Q: What is the target, and where does the binder sit on it?

A: It is a DUF86 domain-containing protein from unclassified Elusimicrobiota, possibly just one domain of it. The binder, a nanobody, sits across a largely helical surface and a short loop. All structures and binding effects here come from computation, not from measurement.

Q: The target sequence is: MLDRERILAKSGELERYLKELDEVFPANIEEYKKIEKKRSCERILQLIIECLIDIAKLFVKNLRLGIPSGENDLLKKLSEAKVLSASSAAALQSMRGFRNILIHDYADVDDALVFKYVMENSGDFDKIRREFLEFLKNGK

The starting nanobody is: EVQLVESGGGLVQAGGSLGLSCSASGLNIKKSMMGWYRQAPGKQREFVARILNEYMYKYADTVKGRFTISRDNAKNTVYLQMNSLKPEDTAVYYCSSQDVNFNQYWGQGTLVTVSS

Predicted starting complex, target first:
Amino acid sequence: MLDRERILAKSGELERYLKELDEVFPANIEEYKKIEKKRSCERILQLIIECLIDIAKLFVKNLRLGIPSGENDLLKKLSEAKVLSASSAAALQSMRGFRNILIHDYADVDDALVFKYVMENSGDFDKIRREFLEFLKNGK
Amino acid sequence: EVQLVESGGGLVQAGGSLGLSCSASGLNIKKSMMGWYRQAPGKQREFVARILNEYMYKYADTVKGRFTISRDNAKNTVYLQMNSLKPEDTAVYYCSSQDVNFNQYWGQGTLVTVSS
Repeated sequence: MLDRERILAKSGELERYLKELDEVFPANIEEYKKIEKKRSCERILQLIIECLIDIAKLFVKNLRLGIPSGENDLLKKLSEAKVLSASSAAALQSMRGFRNILIHDYADVDDALVFKYVMENSGDFDKIRREFLEFLKNGK
Repeated sequence: EVQLVESGGGLVQAGGSLGLSCSASGLNIKKSMMGWYRQAPGKQREFVARILNEYMYKYADTVKGRFTISRDNAKNTVYLQMNSLKPEDTAVYYCSSQDVNFNQYWGQGTLVTVSS
């Protein structure tokens, strides 16, 4: 049985992070290179990805899809259960890899890495959120 | 090879409206962060608005609530709807793009004059 209230609460948290990202994400790379903007974007992006993974875990637990052997298995279970499309599951798998880069405390993280990542991938954050909510709306 | 061409500028009285458009060629606006900047005489070019996707669009504080950025991916065109125009909005308006390889492109600009 789906814990609709907890999933909806996590979706609301995600929506706040997406709005925060939009507020701080600059209009060009030169503005992004300011250390303040870079660090804000990095932290918000990490929170977005963690929130998406938390929602994914709630679905696996609530739908009783078994205990995943790892995050790859988590996403496979969601795709097989049609909680996420194959493309969205693949996108979330890629985001997990990027989160691991953000978690490591390296002084030499490419200045433009997060800027390029948001440019290329930000449309998928909301797409995945919508797929989660659509599944929730349709029951099961 | 990349070309951004602005149109829609002109003379308008204060309180009026104008719509600008920016036709792009040599790049795909869906894969770019598109934006509008403006430069009044004797001033530095300043940010007006940018759009990356339907959930990521940002405005300068001076134009919030009056200006709307949008795009039509099928026409490869970006728009700026300017309402409630003020004399201080008088400037040359430039379309810009920023791609994932950090290349930035500019149009030639279109003049907007707001008379009091």

Numbering sequentially along each chain, without an antibody scheme, which residues make up the site?

A: The target's loop runs from Phe25 to Asn28, flanked by Asp22 and Ile29. A helical stretch adds hydrophobic Phe115, Val118 and Met119, then polar Ser122 and Asp126. Each mutant is compared with the incumbent, the best design so far.

Q: Is Phe102Leu, in the binder's CDR3, expected to increase affinity?

A: Yes, an increase is expected, and this mutant becomes the incumbent. Leucine keeps phenylalanine's contacts with the target's Ile29, Ala112 and Phe115 and adds Lys116, although binder Met33 loses touch with target Met119. A smaller, nonaromatic hydrophobe may settle more easily into this patch.

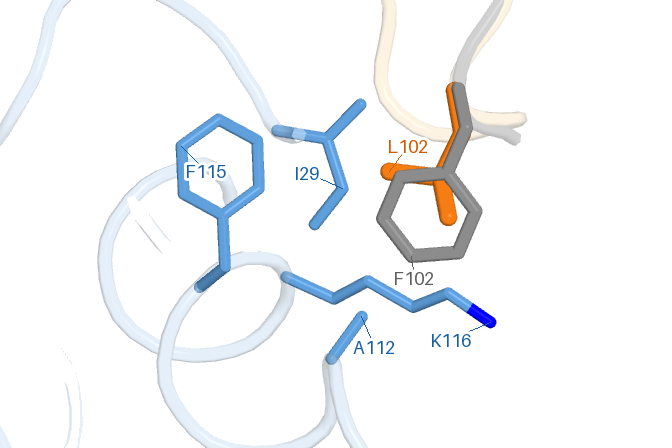
Phe102Leu is shown with Ile29, Ala112, Phe115 and Lys116, the old side chain in gray, the new in orange and target residues in blue. Dashes in these pictures mark polar contacts in a single prediction; the description keeps to bonds found in a majority of the models.

Q: What would you expect Val100Ala, also in CDR3, to do to binding, if anything?

A: Probably nothing, so valine stays. Valine rests against the target's Met119 and Glu120, and alanine reaches only Glu120. Binder Met33 regains its contact with Met119, which may offset the loss.

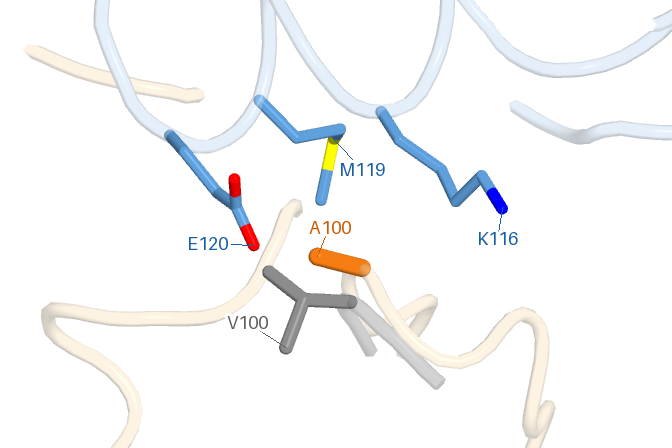
Val100Ala is shown with target Lys116, Met119 and Glu120.

Q: Will the target be bound less tightly after Tyr55Glu, in CDR2?

A: Yes, less tightly, by prediction. Tyrosine lies against target Asp126 and hydrogen-bonds to Arg130. Glutamate makes a salt bridge with Arg130 but brings its negative charge close to Asp126. That repulsion and the missing ring plausibly outweigh the bridge.

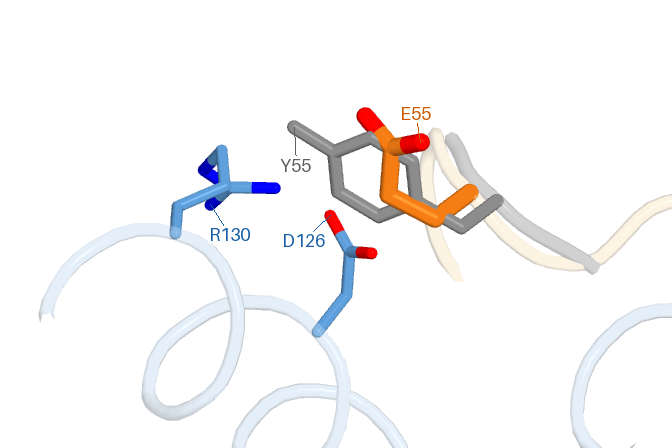
Tyr55Glu is shown with target Asp126 and Arg130.

Q: In which direction does Leu52Val, in CDR2, push predicted binding?

A: Downward. Leucine nestles against the target's Val118 and Met119, whereas valine touches Phe25 instead. Binder Val100 also loses Met119. Valine is one carbon shorter and seems unable to reach the helix as leucine does.

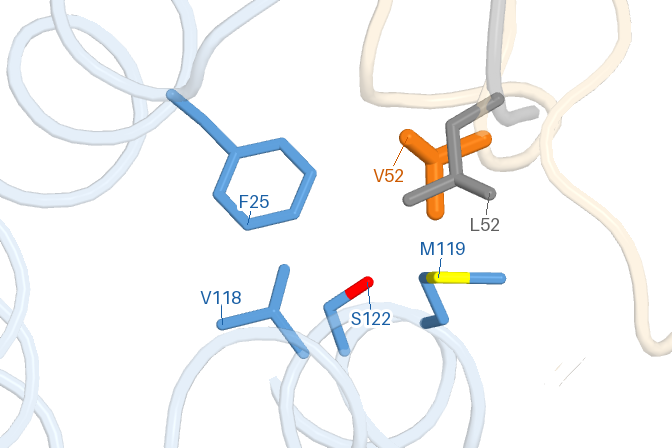
Leu52Val is shown with target Phe25, Val118 and Met119.

Q: What is the expected binding outcome of Tyr57His, in CDR2?

A: Probably improved binding, and His57 joins Leu102 in the incumbent. Both tyrosine and histidine hydrogen-bond to target Asp22 through their backbone, so the contacts do not explain the gain.

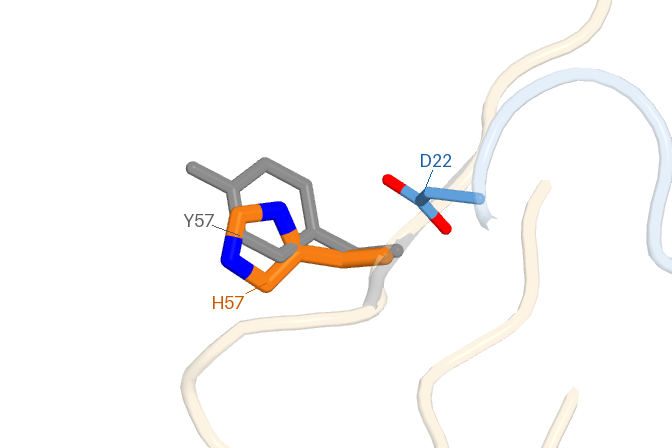
Tyr57His is shown with target Asp22.

Q: Is Asn101Asp, in CDR3, expected to increase affinity?

A: No; no change is expected, and asparagine stays. Neither residue makes a lasting contact with the target, which may be why the added charge matters little. A salt bridge between the binder's framework Lys64 and target Glu23 disappears without evident cost.

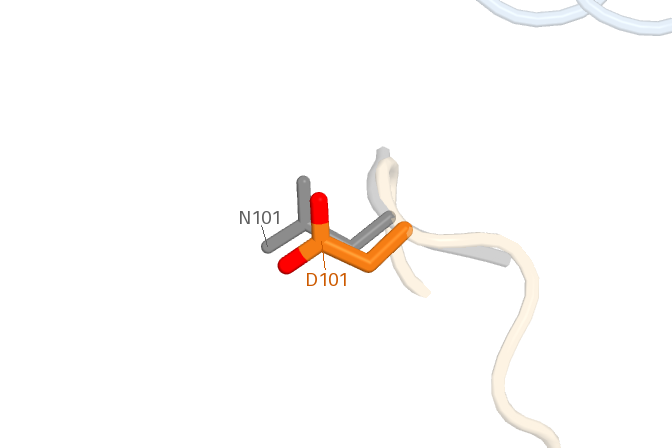
Asn101Asp is shown with no target residue near enough to draw.

Q: What would you expect Leu52Lys to do to the strength of binding?

A: Probably weaken it. Lysine still touches target Met119 and hydrogen-bonds to its backbone, but gives up Val118. Binder Met33 also loses target Phe115, and binder Met56 loses Leu21 and Asp22. One hydrogen bond seems poor payment for placing a charge in a hydrophobic patch.

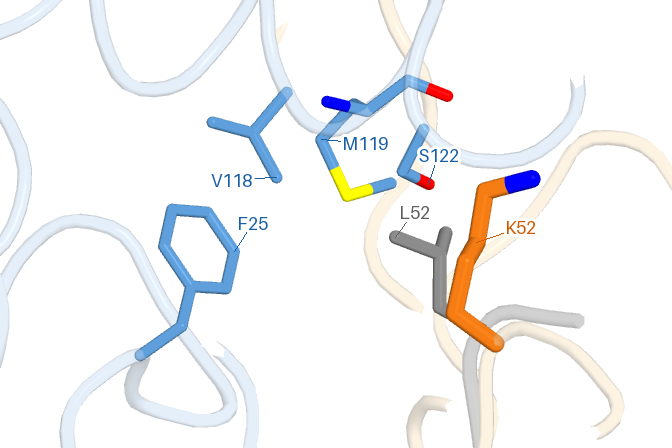
Leu52Lys is shown with target Phe25, Val118 and Met119.

Q: Will the target be bound less tightly after Leu52Tyr?

A: Yes, far less tightly, according to the prediction. The mutant has no reliable docked arrangement, so its contacts cannot be read. Tyrosine's rigid ring may be too bulky for the space leucine fills beside target Val118 and Met119.

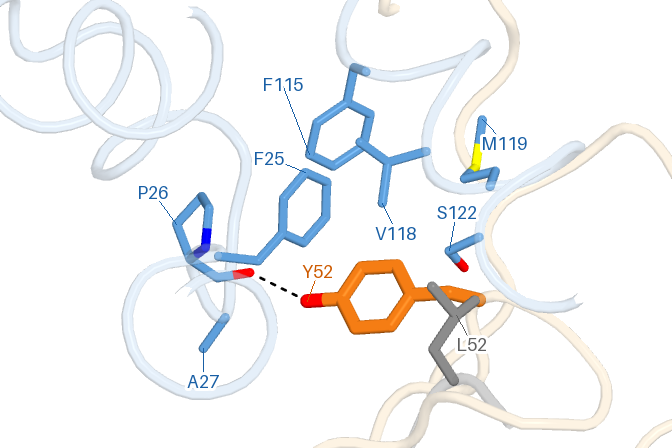
Leu52Tyr is shown with target Phe25, Phe115, Val118 and Met119.

Q: Which way does Leu52Ile push predicted binding?

A: Downward. Isoleucine keeps target Met119 but trades Val118 for Phe25, and the hydrogen bond from the binder's framework Tyr37 to target Asn28 goes. Isoleucine matches leucine in size but branches nearer the backbone, so shape appears to matter as well as hydrophobicity.

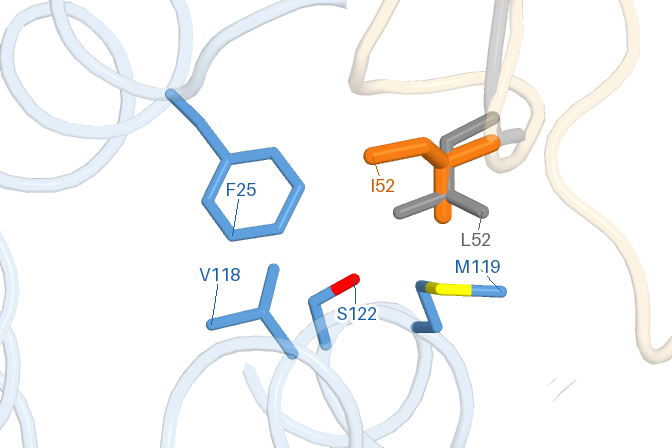
Leu52Ile is shown with target Phe25, Val118 and Met119.

Q: What is the expected outcome of Asn53Ser, in CDR2?

A: Probably greatly diminished binding. Asparagine hydrogen-bonds to target Ser122, while the shorter serine only grazes Ser122 and Gly123. Binder Leu52 shifts from target Val118 to Phe25, binder Met56 loses Phe25, and binder Tyr37 loses its bond to Asn28. Asparagine's reach may hold the whole loop in position.

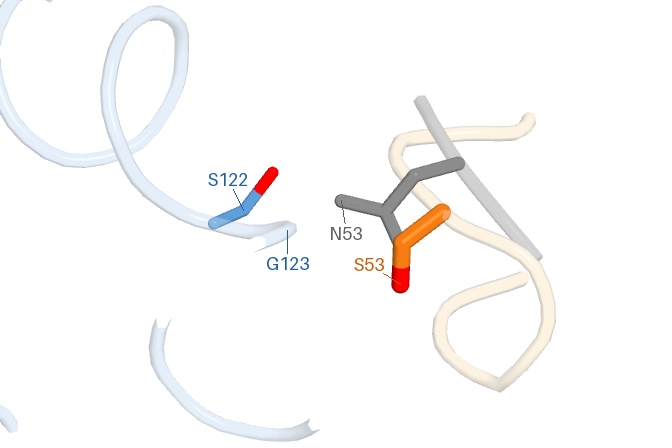
Asn53Ser is shown with target Ser122 and Gly123.

Q: Is Arg50Leu, in CDR2, expected to increase affinity?

A: No; a large decrease is expected. Arginine forms a salt bridge with target Asp22, hydrogen-bonds to the backbone of Asp22 and Phe25, and leans on Ala27. Leucine can supply none of those polar bonds, which probably explains why no convincing placement on the target emerges.

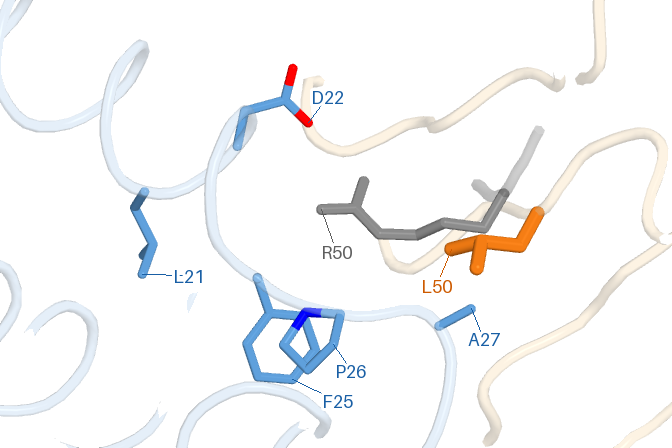
Arg50Leu is shown with target Asp22, Phe25 and Ala27.

Q: What would you expect Leu102Asn to do to binding?

A: Probably weaken it greatly. Asparagine keeps target Ile29 but loses leucine's contacts with Phe115 and Lys116, although binder Val100 picks up Lys116. The two side chains are similar in size, suggesting that a polar amide is ill suited to this greasy surface.

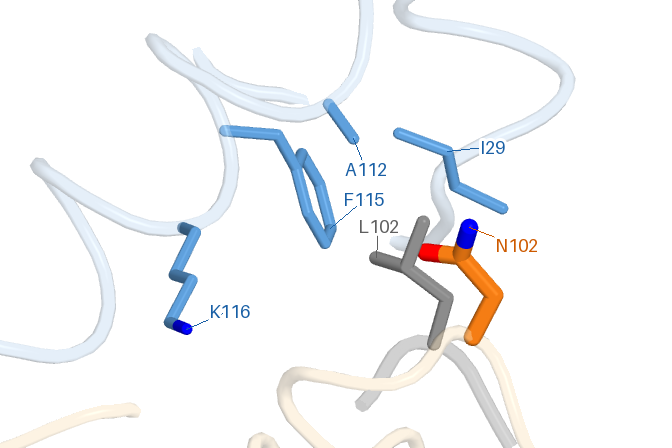
Leu102Asn is shown with target Ile29, Phe115 and Lys116.

Q: Will the target be bound less tightly after His57Phe?

A: Yes, looser binding is predicted. The backbone hydrogen bond to target Asp22 survives, while binder Lys64 loses its salt bridge with target Glu23. That bridge also vanishes harmlessly with Asn101Asp, so the contacts leave histidine's advantage unexplained.

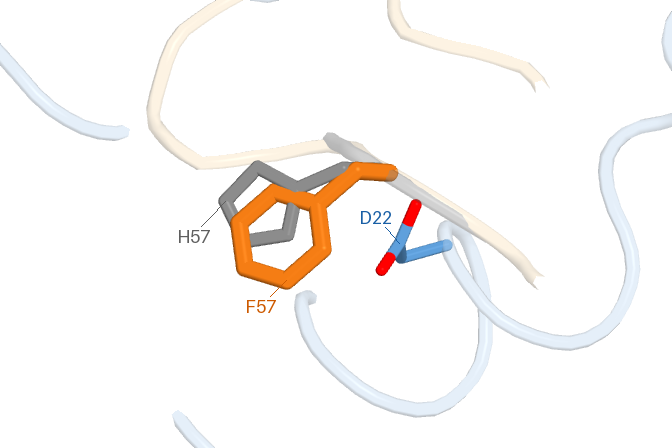
His57Phe is shown with target Asp22.

Q: In which direction does Leu52Thr push predicted binding?

A: Steeply downward, with no trustworthy model of the complex. Threonine is short and branched like valine, and polar besides, so it probably offers little to replace leucine's hold on target Val118 and Met119.

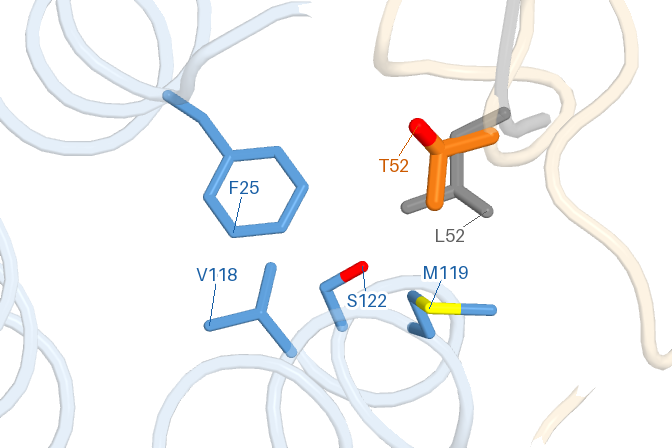
Leu52Thr is shown with target Phe25, Val118 and Met119.

Q: What is the expected binding outcome of Arg50Val?

A: Probably much diminished binding. Valine retains only the contact with target Ala27, giving up the salt bridge and both backbone bonds. Binder Lys58 moves from target Glu23 to Phe25 and Pro26, bonding to the Phe25 backbone, but this apparently cannot replace arginine's network.

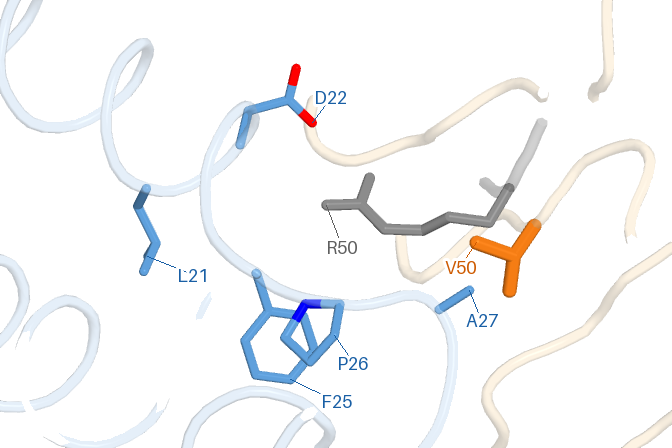
Arg50Val is shown with target Asp22, Phe25, Pro26 and Ala27.

Q: Is Leu52Phe expected to increase affinity?

A: No; a large decrease is expected, and the binder's position is uncertain. Phenylalanine lacks tyrosine's hydroxyl yet also fares very poorly, which suggests that the ring itself does not fit beside target Val118 and Met119.

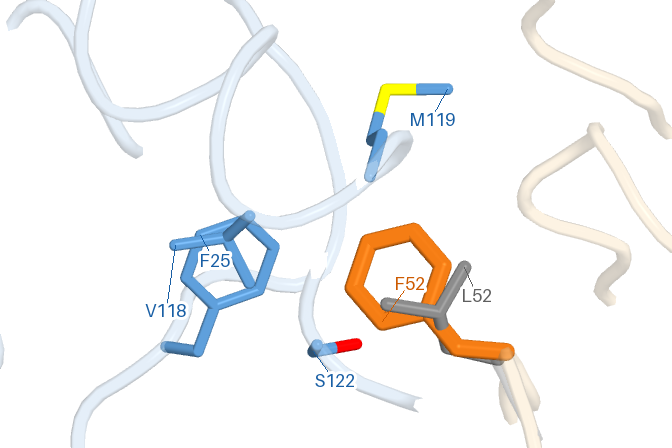
Leu52Phe is shown with target Phe25, Val118 and Met119.

Q: What would you expect Arg50Ser to do to binding?

A: Probably weaken it sharply. Serine makes none of arginine's bonds to target Asp22 and Phe25 and merely brushes Ala27, while binder Met33 loses target Phe115. Polarity alone seems insufficient without arginine's length and positive charge.

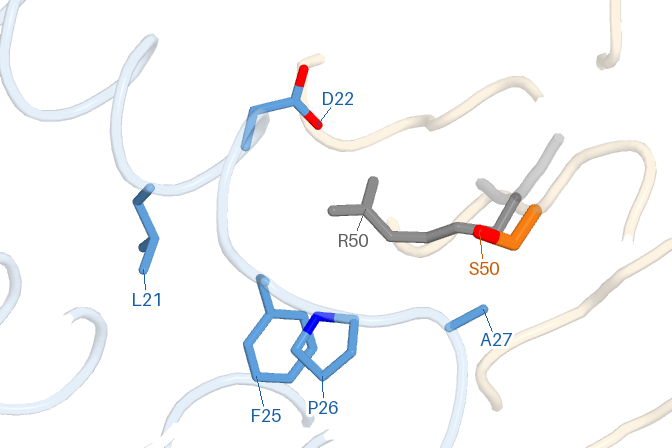
Arg50Ser is shown with target Asp22, Phe25 and Ala27.

Q: Will the target be bound less tightly after Tyr55Trp?

A: No, more tightly, by prediction, and this mutant becomes the incumbent. Tryptophan gives up tyrosine's contacts with target Arg130 but keeps Asp126, spreads onto Leu18, Ser122 and Phe125, and hydrogen-bonds to the Ser122 backbone. Its broad ring probably covers more hydrophobic surface while still providing a hydrogen-bond donor.

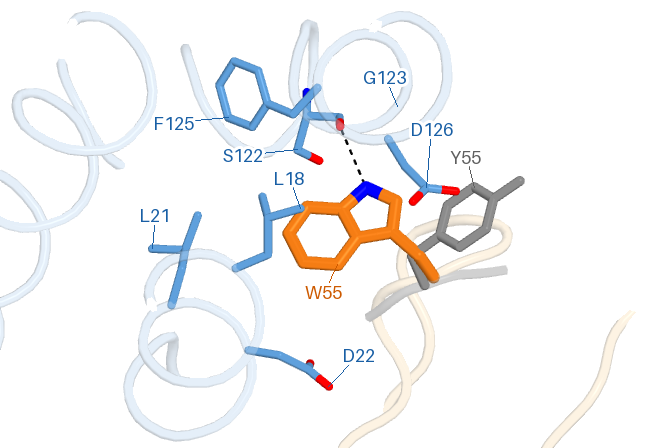
Tyr55Trp is shown with target Leu18, Ser122, Phe125 and Asp126.

Q: Which design comes out best overall?

A: The one carrying three swaps: Phe102Leu, Tyr57His and Tyr55Trp. It is predicted to bind far better than the starting nanobody, and its interface is modelled with confidence.

Its sequence is: EVQLVESGGGLVQAGGSLGLSCSASGLNIKKSMMGWYRQAPGKQREFVARILNEWMHKYADTVKGRFTISRDNAKNTVYLQMNSLKPEDTAVYYCSSQDVNLNQYWGQGTLVTVSS

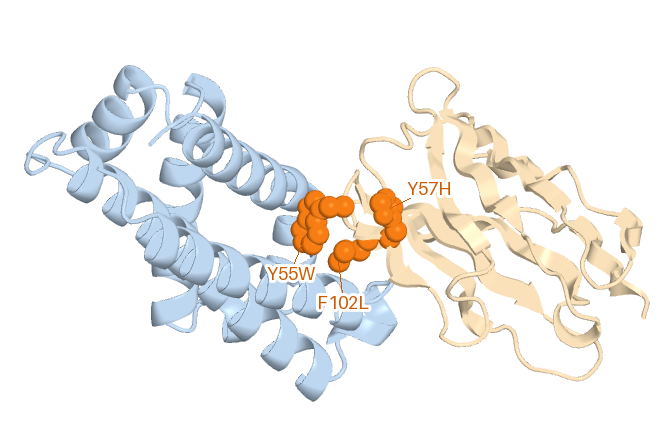
The final complex is shown with the target in pale blue, the binder in pale orange and the side chains that differ from the start as orange spheres.

Q: What does this target want from a binder?

A: The predictions favor two polar anchors in CDR2: Arg50, long and positive, reaching the target's Asp22 and loop backbone, and Asn53, reaching target Ser122. Around them they favor closely fitted hydrophobes, with Leu52 against target Val118 and Met119, Leu102 against Ile29 and Phe115, and a broad Trp55 against Leu18 and Phe125. Histidine is preferred at binder position 57, for unclear reasons, while positions 100 and 101 tolerate the swaps tried. Binder Met33, Tyr37, Phe47, Met56 and Gln98 also contact the target, but their preferences are untested.

The predictions argue against short or hydrophobic replacements for Arg50, shortening Asn53, a polar amide at 102 and a negative charge at 55, beside target Asp126. At binder position 52, they disfavor rings, charge and branching near the backbone, and leucine does better than every alternative tried.